# Designing a minibinder for an Aha1-like domain

The binder covers a surface of helices, strands and loops, where nonpolar side chains lie among many acidic ones. This surface belongs to the Activator of Hsp90 ATPase homologue 1/2-like C-terminal domain-containing protein from Acidimicrobiales.

Target sequence: MTDLAHGTVVVDRHYPHPPTAVFAAYSDIEQRSAWSAPSDAEELVFDSHDFRIGGADEFRCGLKGNLVFAGTTRYEQIVDGSLIVFTETVSMNGDLRAVSLVTWHVEADGDGSKLTITDQVTSFGGPDEIEGHRAGYTGILDQLDRFLSTSR

Starting 72-residue minibinder: NEPKYSRPFYSALYLYRKKRDEIARFAEEIGSEELLELIEEAEESGGDPELQVRAYELYVELEKERRRRRRR

Computed backbone of the complex, before any changes:
């Protein structure tokens, strides 16, 4: 039985780094891999990746030692330095949990950048699952801040 | 402080916490000692998120298995 719900999560964050640096943190797979886990308790592994319009990533994530979540990212639009639009599925042990249309929008903001993430979600577990999406973005945005601050 | 977790982890966590009574009833109905023990362990820990998500994972697996058996 599916508990169908739809929702939109919007989060944003200012970074004291130029838009090109913020965008590169995602577009460069070695950089993205360095901050993609929200804490030392978790791990995210890319089994394959292809950052281009029409490309796809396959990833697994979860607690270290037990990566029960998996996902596929498919890139629909990329504007270098500015915009990434993709669809993303997330499964738990093969059971589809959510399908998202996600936008990462990077804009100049003074001498730094504003990153806005918009996640338009269809959930098969109900509205509390969508609240999990909101909670998770905070950790990722914090890790990105740490990464940018240490990588210069 | 609690470690920060990924989006799908928090989703599973919040679903467990919302449906905890339903999950416990399901575990009793099918006689799953493993799920009942995991639910009890999570409660005894004061709601350890990692145990709760582990319980939710097992619940989903067992519910799917029961649905397959009923359809066959």
């Amino acid at each position: 039985m599916t508990d169908l719900a739809h929702g939109t999560v919007v989060v944003d964050r200012h970074y004291p780094h130029p838009p090109t640096a913020v965008f590169a943190a995602y577009s460069d797979i070695e950089q993205r891999s360095a901050w993609s886990a929200p804490s030392d308790a978790e791990e995210l592994v890319f089994d394959s990746h292809d950052f281009r319009i029409g490309g796809a990533d396959e990833f697994r994530c979860g607690l270290k030692g037990n990566l029960v979540f998996a996902g596929t990212t498919r890139y629909e639009q990329i504007v270098d330095g500015s915009l990434i639009v993709f669809t993303e599925t997330v499964s738990m042990n093969g059971d589809l949990r959510a399908v998202s249309l996600v936008t990462w929008h990077v804009e100049a903001d003074g001498d730094g950048s504003k990153l806005t993430i918009t996640d338009q979600v269809t959930s098969f577990g109900g509205p509390d699952e969508i609240e999990g999406h909101r909670a998770g973005y905070t950790g990722i945005l914090d890790q990105l801040d740490r990464f940018l601050s240490t990588s210069r | 402080n609690e470690p920060k977790y990924s989006r799908p982890f928090y989703s599973a966590l919040y679903l467990y916490r919302k449906k905890r009574d339903e999950i416990a009833r399901f575990a009793e109905e099918i006689g799953s000692e493993e799920l009942l023990e995991l639910i009890e362990e999570a409660e005894e820990s004061g709601g350890d998120p990692e145990l709760q998500v582990r319980a939710y994972e097992l619940y989903v697996e067992l519910e799917k298995e029961r649905r397959r058996r009923r359809r066959r």

The binder meets the target through its N-terminal loop and helices 1 and 3. All structures here are computed, so every effect on binding is a prediction, not a measurement. Each mutant is built on the running best and compared with it.

## 1. Lys19Met/Glu57Lys

Lys19Met/Glu57Lys is a poorer predicted binder than the start. In helix 3, Lys57 still touches target Val68 but lacks the glutamate's hydrogen bond to target Asn93. That loss may matter more than replacing binder Lys19, which only grazes the target.

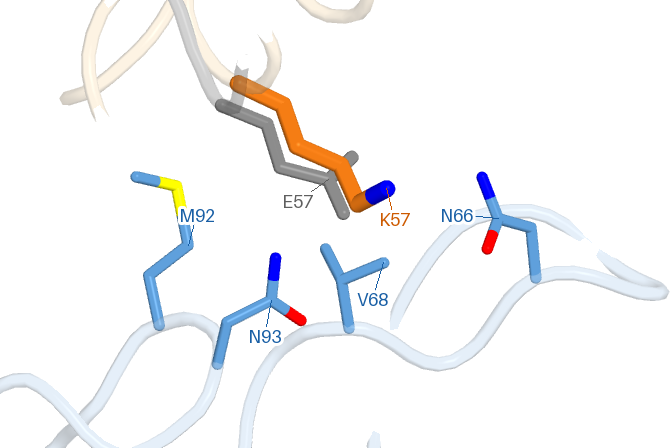
Glu57Lys near target Val68 and Asn93, with the old side chain gray, the new one orange and target residues blue. Only one of the repeated predictions is pictured each time, with dashes for its possible hydrogen bonds; the discussion ignores those that don't recur across predictions.

## 2. Lys4Leu/Glu57Gln

Lys4Leu/Glu57Gln is predicted to impair binding. In the binder's loop, Leu4 adds contact with target Pro38 but cannot keep the salt bridge to target Asp142, a plausible cost. Binder Gln57 hydrogen-bonds to target Asn66 instead of Asn93.

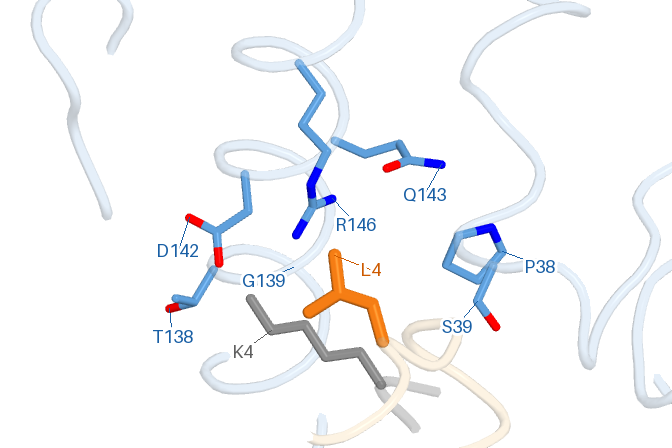
Lys4Leu near target Pro38, Ser39 and Asp142.

## 3. Arg7Gln/Pro8Thr

Arg7Gln/Pro8Thr is far inferior by the score, so the start remains the running best. In helix 1, the original Arg7 pairs with target Glu88, while Pro8 rests on target Phe69 and Val90. The mutant cannot be placed reliably, so lost charge pairing and nonpolar contact are only suspected causes.

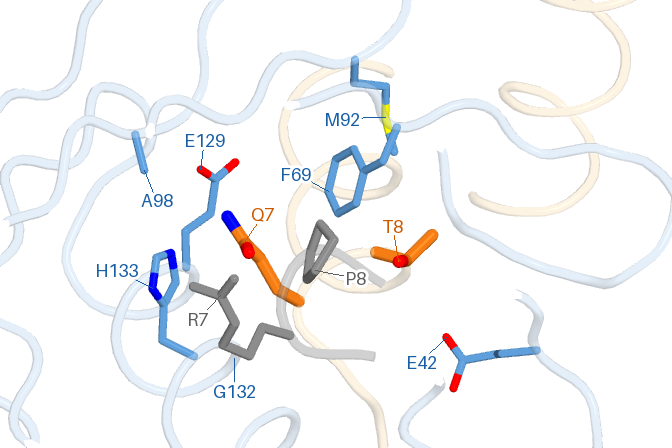
Arg7Gln/Pro8Thr with target Glu42, Phe69 and His133.

## 4. Lys4Asn/Glu57Tyr

Lys4Asn/Glu57Tyr is a far better predicted binder and becomes the running best. Binder Asn4 trades the salt bridge to target Asp142 for hydrogen bonds with target Arg146 and the backbone of Ala34, Ala37 and Ser39. Binder Tyr57 lies against target Leu63, Phe69 and Met92, a nonpolar patch that should suit a ring better than a carboxylate.

The binder also shifts, pairing its Glu2 with target Arg146. Neither substitution can take sole credit.

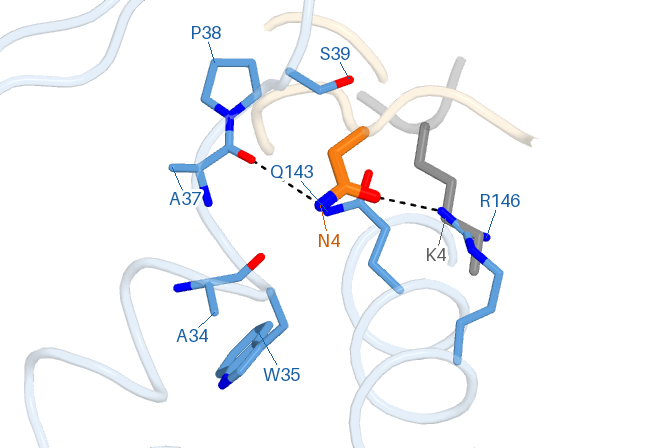
Lys4Asn near target Ala34, Ser39 and Arg146, with the old binder laid onto the new pose.

## 5. Glu2Ala/Lys19Glu

Glu2Ala/Lys19Glu is predicted to impair binding greatly. Salt bridges disappear between binder Glu2 and target Arg146, and between binder Lys19 and target Asp128, which could repel the new glutamate. The binder moves, and its Asn4 loses contacts along target Ala37 to Ser39.

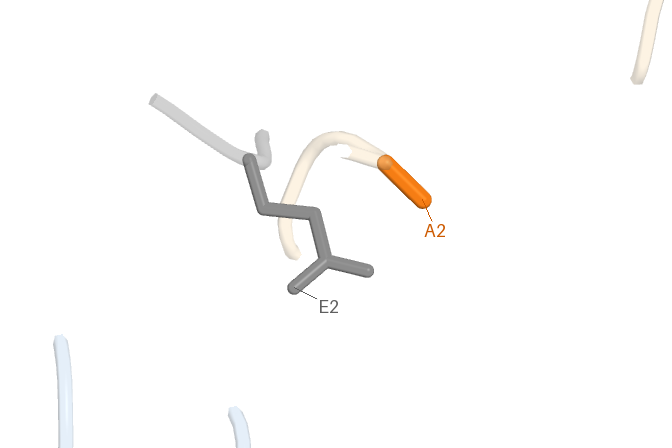
Glu2Ala, with the old binder laid onto the new pose and no target residue close enough to draw.

## 6. Tyr5Ile/Glu61His

Tyr5Ile/Glu61His is a much poorer predicted binder. Loop residue Ile5 keeps the backbone hydrogen bond to target Gln143, but His61 in helix 3 loses the bond to target Asn93. Binder Glu2, Asn4 and Tyr57 also shed contacts, suggesting a wider disturbance.

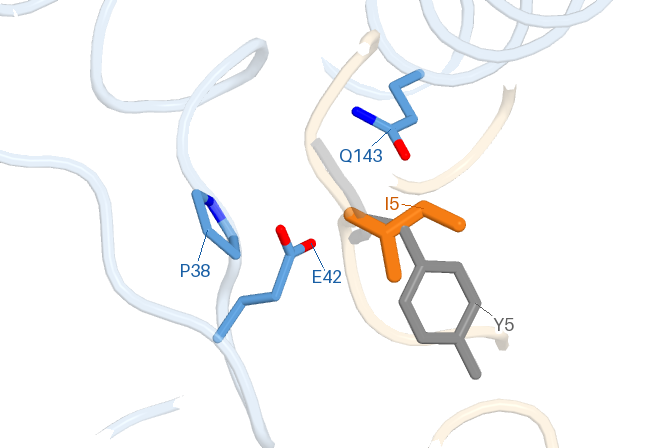
Tyr5Ile near target Pro38, Glu42 and Gln143.

## 7. Tyr5Lys/Leu15Ile

Tyr5Lys/Leu15Ile leaves predicted binding about the same and is not kept. Binder Lys5 bonds to target Gln143 through its backbone, as tyrosine does. In helix 1, the similarly sized Ile15 preserves leucine's contacts with target Asp128 and Glu129 and adds Gly132.

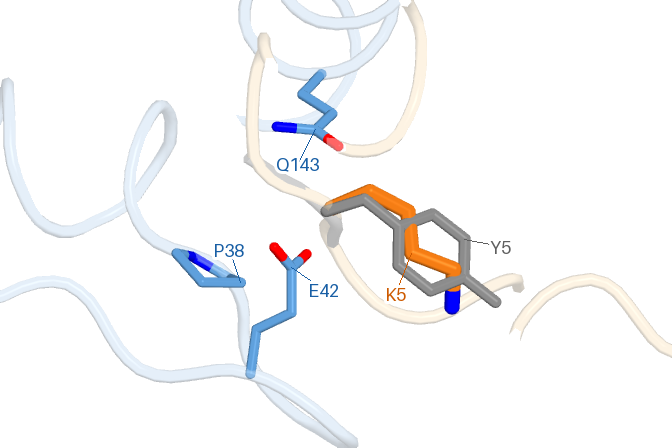
Tyr5Lys near target Pro38, Glu42 and Gln143.

## 8. Tyr14Phe/Glu61Arg

Tyr14Phe/Glu61Arg is roughly equal by the score, and the running best stands. Phe14 in helix 1 still covers target Glu131, Gly132 and Ala135, so the hydroxyl seems dispensable. The binder shifts, losing the links from its position 61 to target Asn93 and its Glu2 to target Arg146; apparently neither is essential.

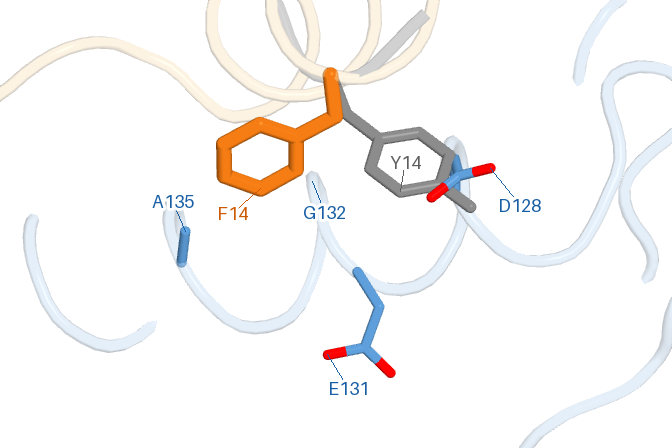
Tyr14Phe near target Glu131, Gly132 and Ala135, with the old binder laid onto the new pose.

## 9. Ser11Glu/Tyr14Leu

By the score, Ser11Glu/Tyr14Leu is far inferior. Binder Glu11 gives up serine's hydrogen bond to the backbone of target Gly132 and brings a like charge near target Glu129. Binder Leu14 retains target Glu131 but misses Gly132 and Ala135. Repulsion, reduced coverage or both could be responsible.

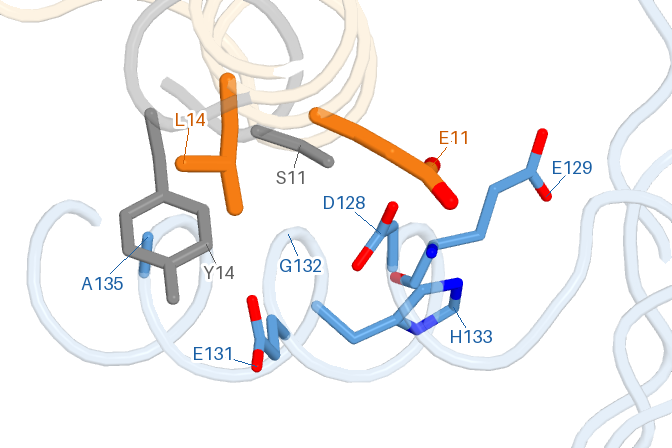
Ser11Glu/Tyr14Leu near target Glu129, Gly132 and Ala135.

## 10. Pro8Phe/Ala12Gln

Pro8Phe/Ala12Gln is predicted to improve binding, and both substitutions join the running best. Binder Phe8 keeps proline's contacts with target Cys61 and Phe69 and extends to Phe59 and Val90. Binder Gln12 reaches target Phe69, where alanine has no stable contact. Fuller coverage of these nonpolar strand residues probably outweighs the hydrogen bonds lost by binder Asn4 and Ser11, though each substitution's share is unknown.

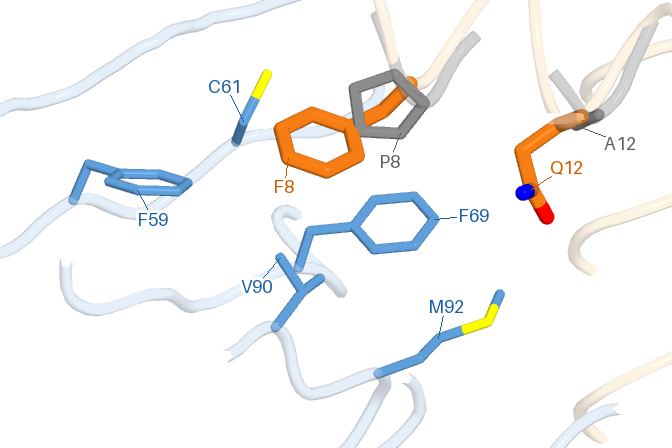
Pro8Phe/Ala12Gln near target Phe59, Cys61, Phe69 and Val90.

## 11. Asn4His/Ser11Glu

Asn4His/Ser11Glu is a comparable predicted binder and is set aside. Binder His4 keeps the hydrogen bonds to target Ala34 and Ser39, loses Arg146 and gains contact with Trp35. Binder Glu11 touches target Gly132 and His133. Its tolerance here casts suspicion on Tyr14Leu in mutant 9, although the backgrounds differ.

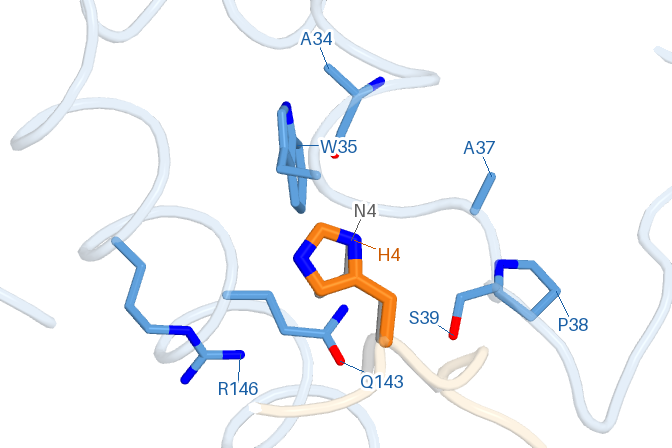
Asn4His near target Ala34, Trp35 and Ser39.

## 12. Glu2Arg/Lys19Arg

With Glu2Arg/Lys19Arg, predicted binding is essentially unchanged, and the running best stays. Binder Arg2 replaces the salt bridge to target Arg146 with a like-charge contact, while binder Arg19 gains a bridge to target Asp128. The effects may cancel, or both may be small.

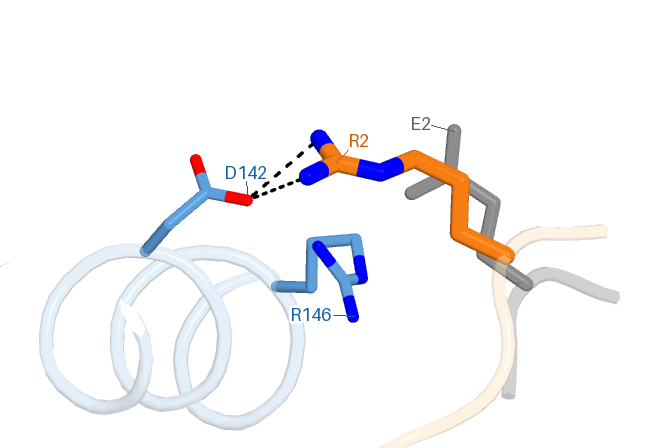
Glu2Arg near target Asp142 and Arg146.

## 13. Tyr14Ser/Lys64Arg

Tyr14Ser/Lys64Arg is a far poorer predicted binder. Binder Ser14 hydrogen-bonds to the backbone of target Asp128 but uncovers Glu131, Gly132 and Ala135, and some contacts of the binder's loop also go. Since Arg64 in helix 3 preserves lysine's links to target Asn93 and Asp95, the missing ring is the likelier cause.

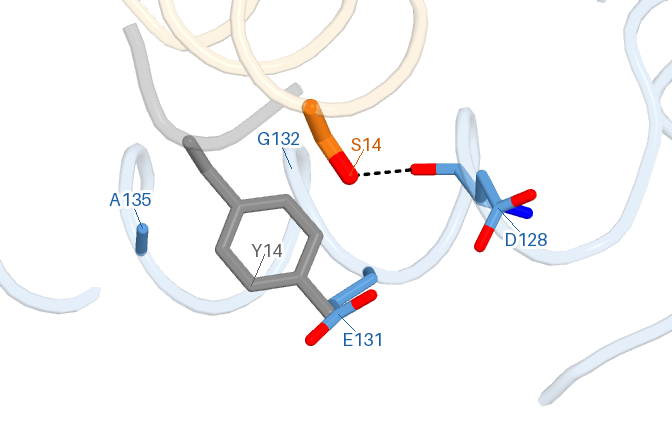
Tyr14Ser near target Asp128, Gly132 and Ala135.

## 14. Asp21Pro/Glu29Ala

Asp21Pro/Glu29Ala is about level by the score and is not carried forward. Neither helix 1 position engages the target consistently, before or after. Proline can disrupt a helix, but no net penalty shows here.

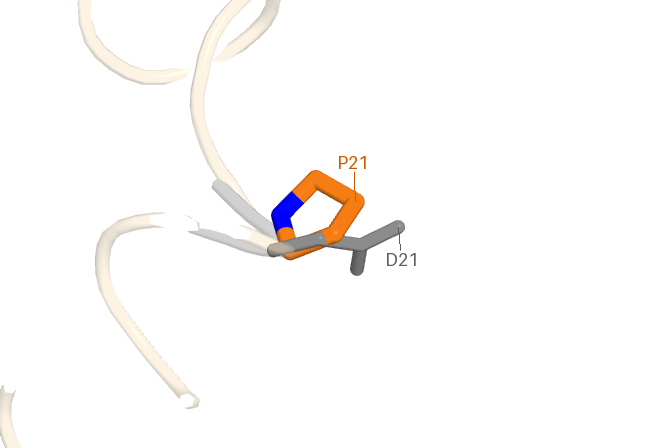
Asp21Pro, with no target residue close enough to draw.

## 15. Tyr14Met/Tyr57Leu

Tyr14Met/Tyr57Leu is predicted to impair binding severely. Binder Met14 gains target Asp128 but loses Ala135. Binder Leu57 only brushes the surface, whereas tyrosine covers target Gly62, Leu63, Val68 and Phe69 and hydrogen-bonds to the Leu63 backbone. Nonpolar character alone seems unable to replace both rings.

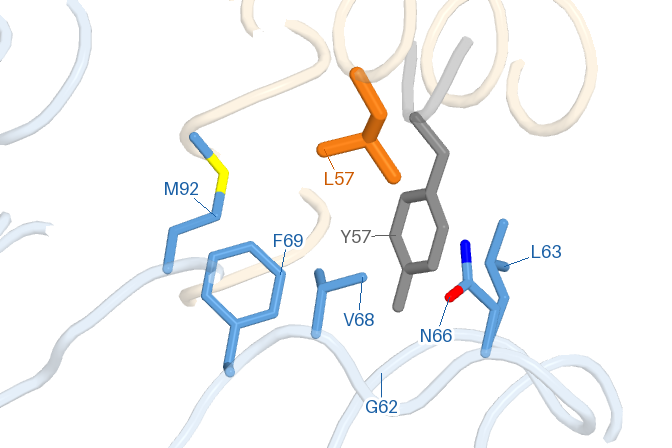
Tyr57Leu near target Leu63, Val68 and Phe69.

## 16. Glu2Arg/Tyr10Trp

Glu2Arg/Tyr10Trp is a similar predicted binder and is not adopted. Trp10 in helix 1 keeps contact with target Gly139 and a hydrogen bond to Gln143, perhaps enough despite losing Ile140. Binder Arg2 exchanges the salt bridge to target Arg146 for a backbone hydrogen bond.

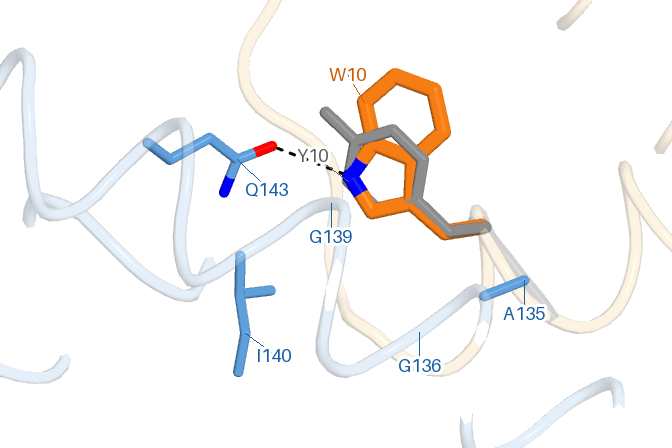
Tyr10Trp near target Gly139, Ile140 and Gln143.

## What the predictions favor

Mutant 10 is the overall best, a far better predicted binder than the start, with a confidently modelled interface. It carries Lys4Asn/Pro8Phe/Ala12Gln/Glu57Tyr.

Final sequence: NEPNYSRFFYSQLYLYRKKRDEIARFAEEIGSEELLELIEEAEESGGDPELQVRAYYLYVELEKERRRRRRR

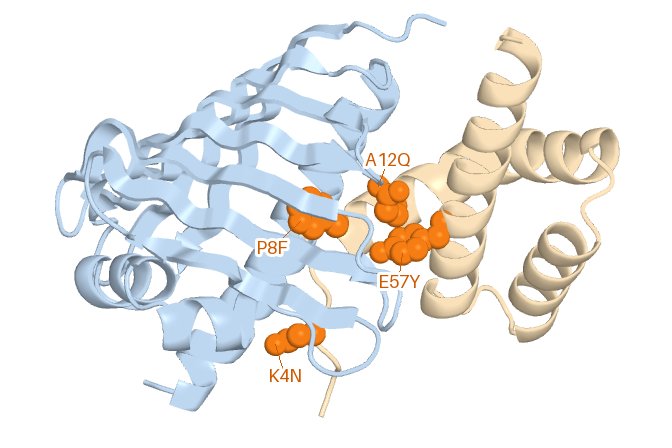
The final complex, with the target pale blue, the binder pale orange and side chains that differ from the start as orange spheres.

Because substitutions come in pairs, preferences at single positions are inferences. The predictions favor aromatic binder residues: Phe8 on the target's nonpolar strands, accompanied by Gln12; Tyr57 beside target Leu63 and Phe69; and tyrosine or phenylalanine at 14, where the small target residues Gly132 and Ala135 leave room for a ring. Binder position 10 accepts tyrosine or tryptophan.

For polar contacts, they favor asparagine or histidine at binder position 4, bonding to the target backbone, and keeping binder Arg7 opposite target Glu88. Salt bridges from binder positions 2 and 19 appear individually optional. The predictions disfavor removing both together, replacing the rings at 14 or 57 with nonaromatic side chains, and putting neutral polar residues at both 7 and 8.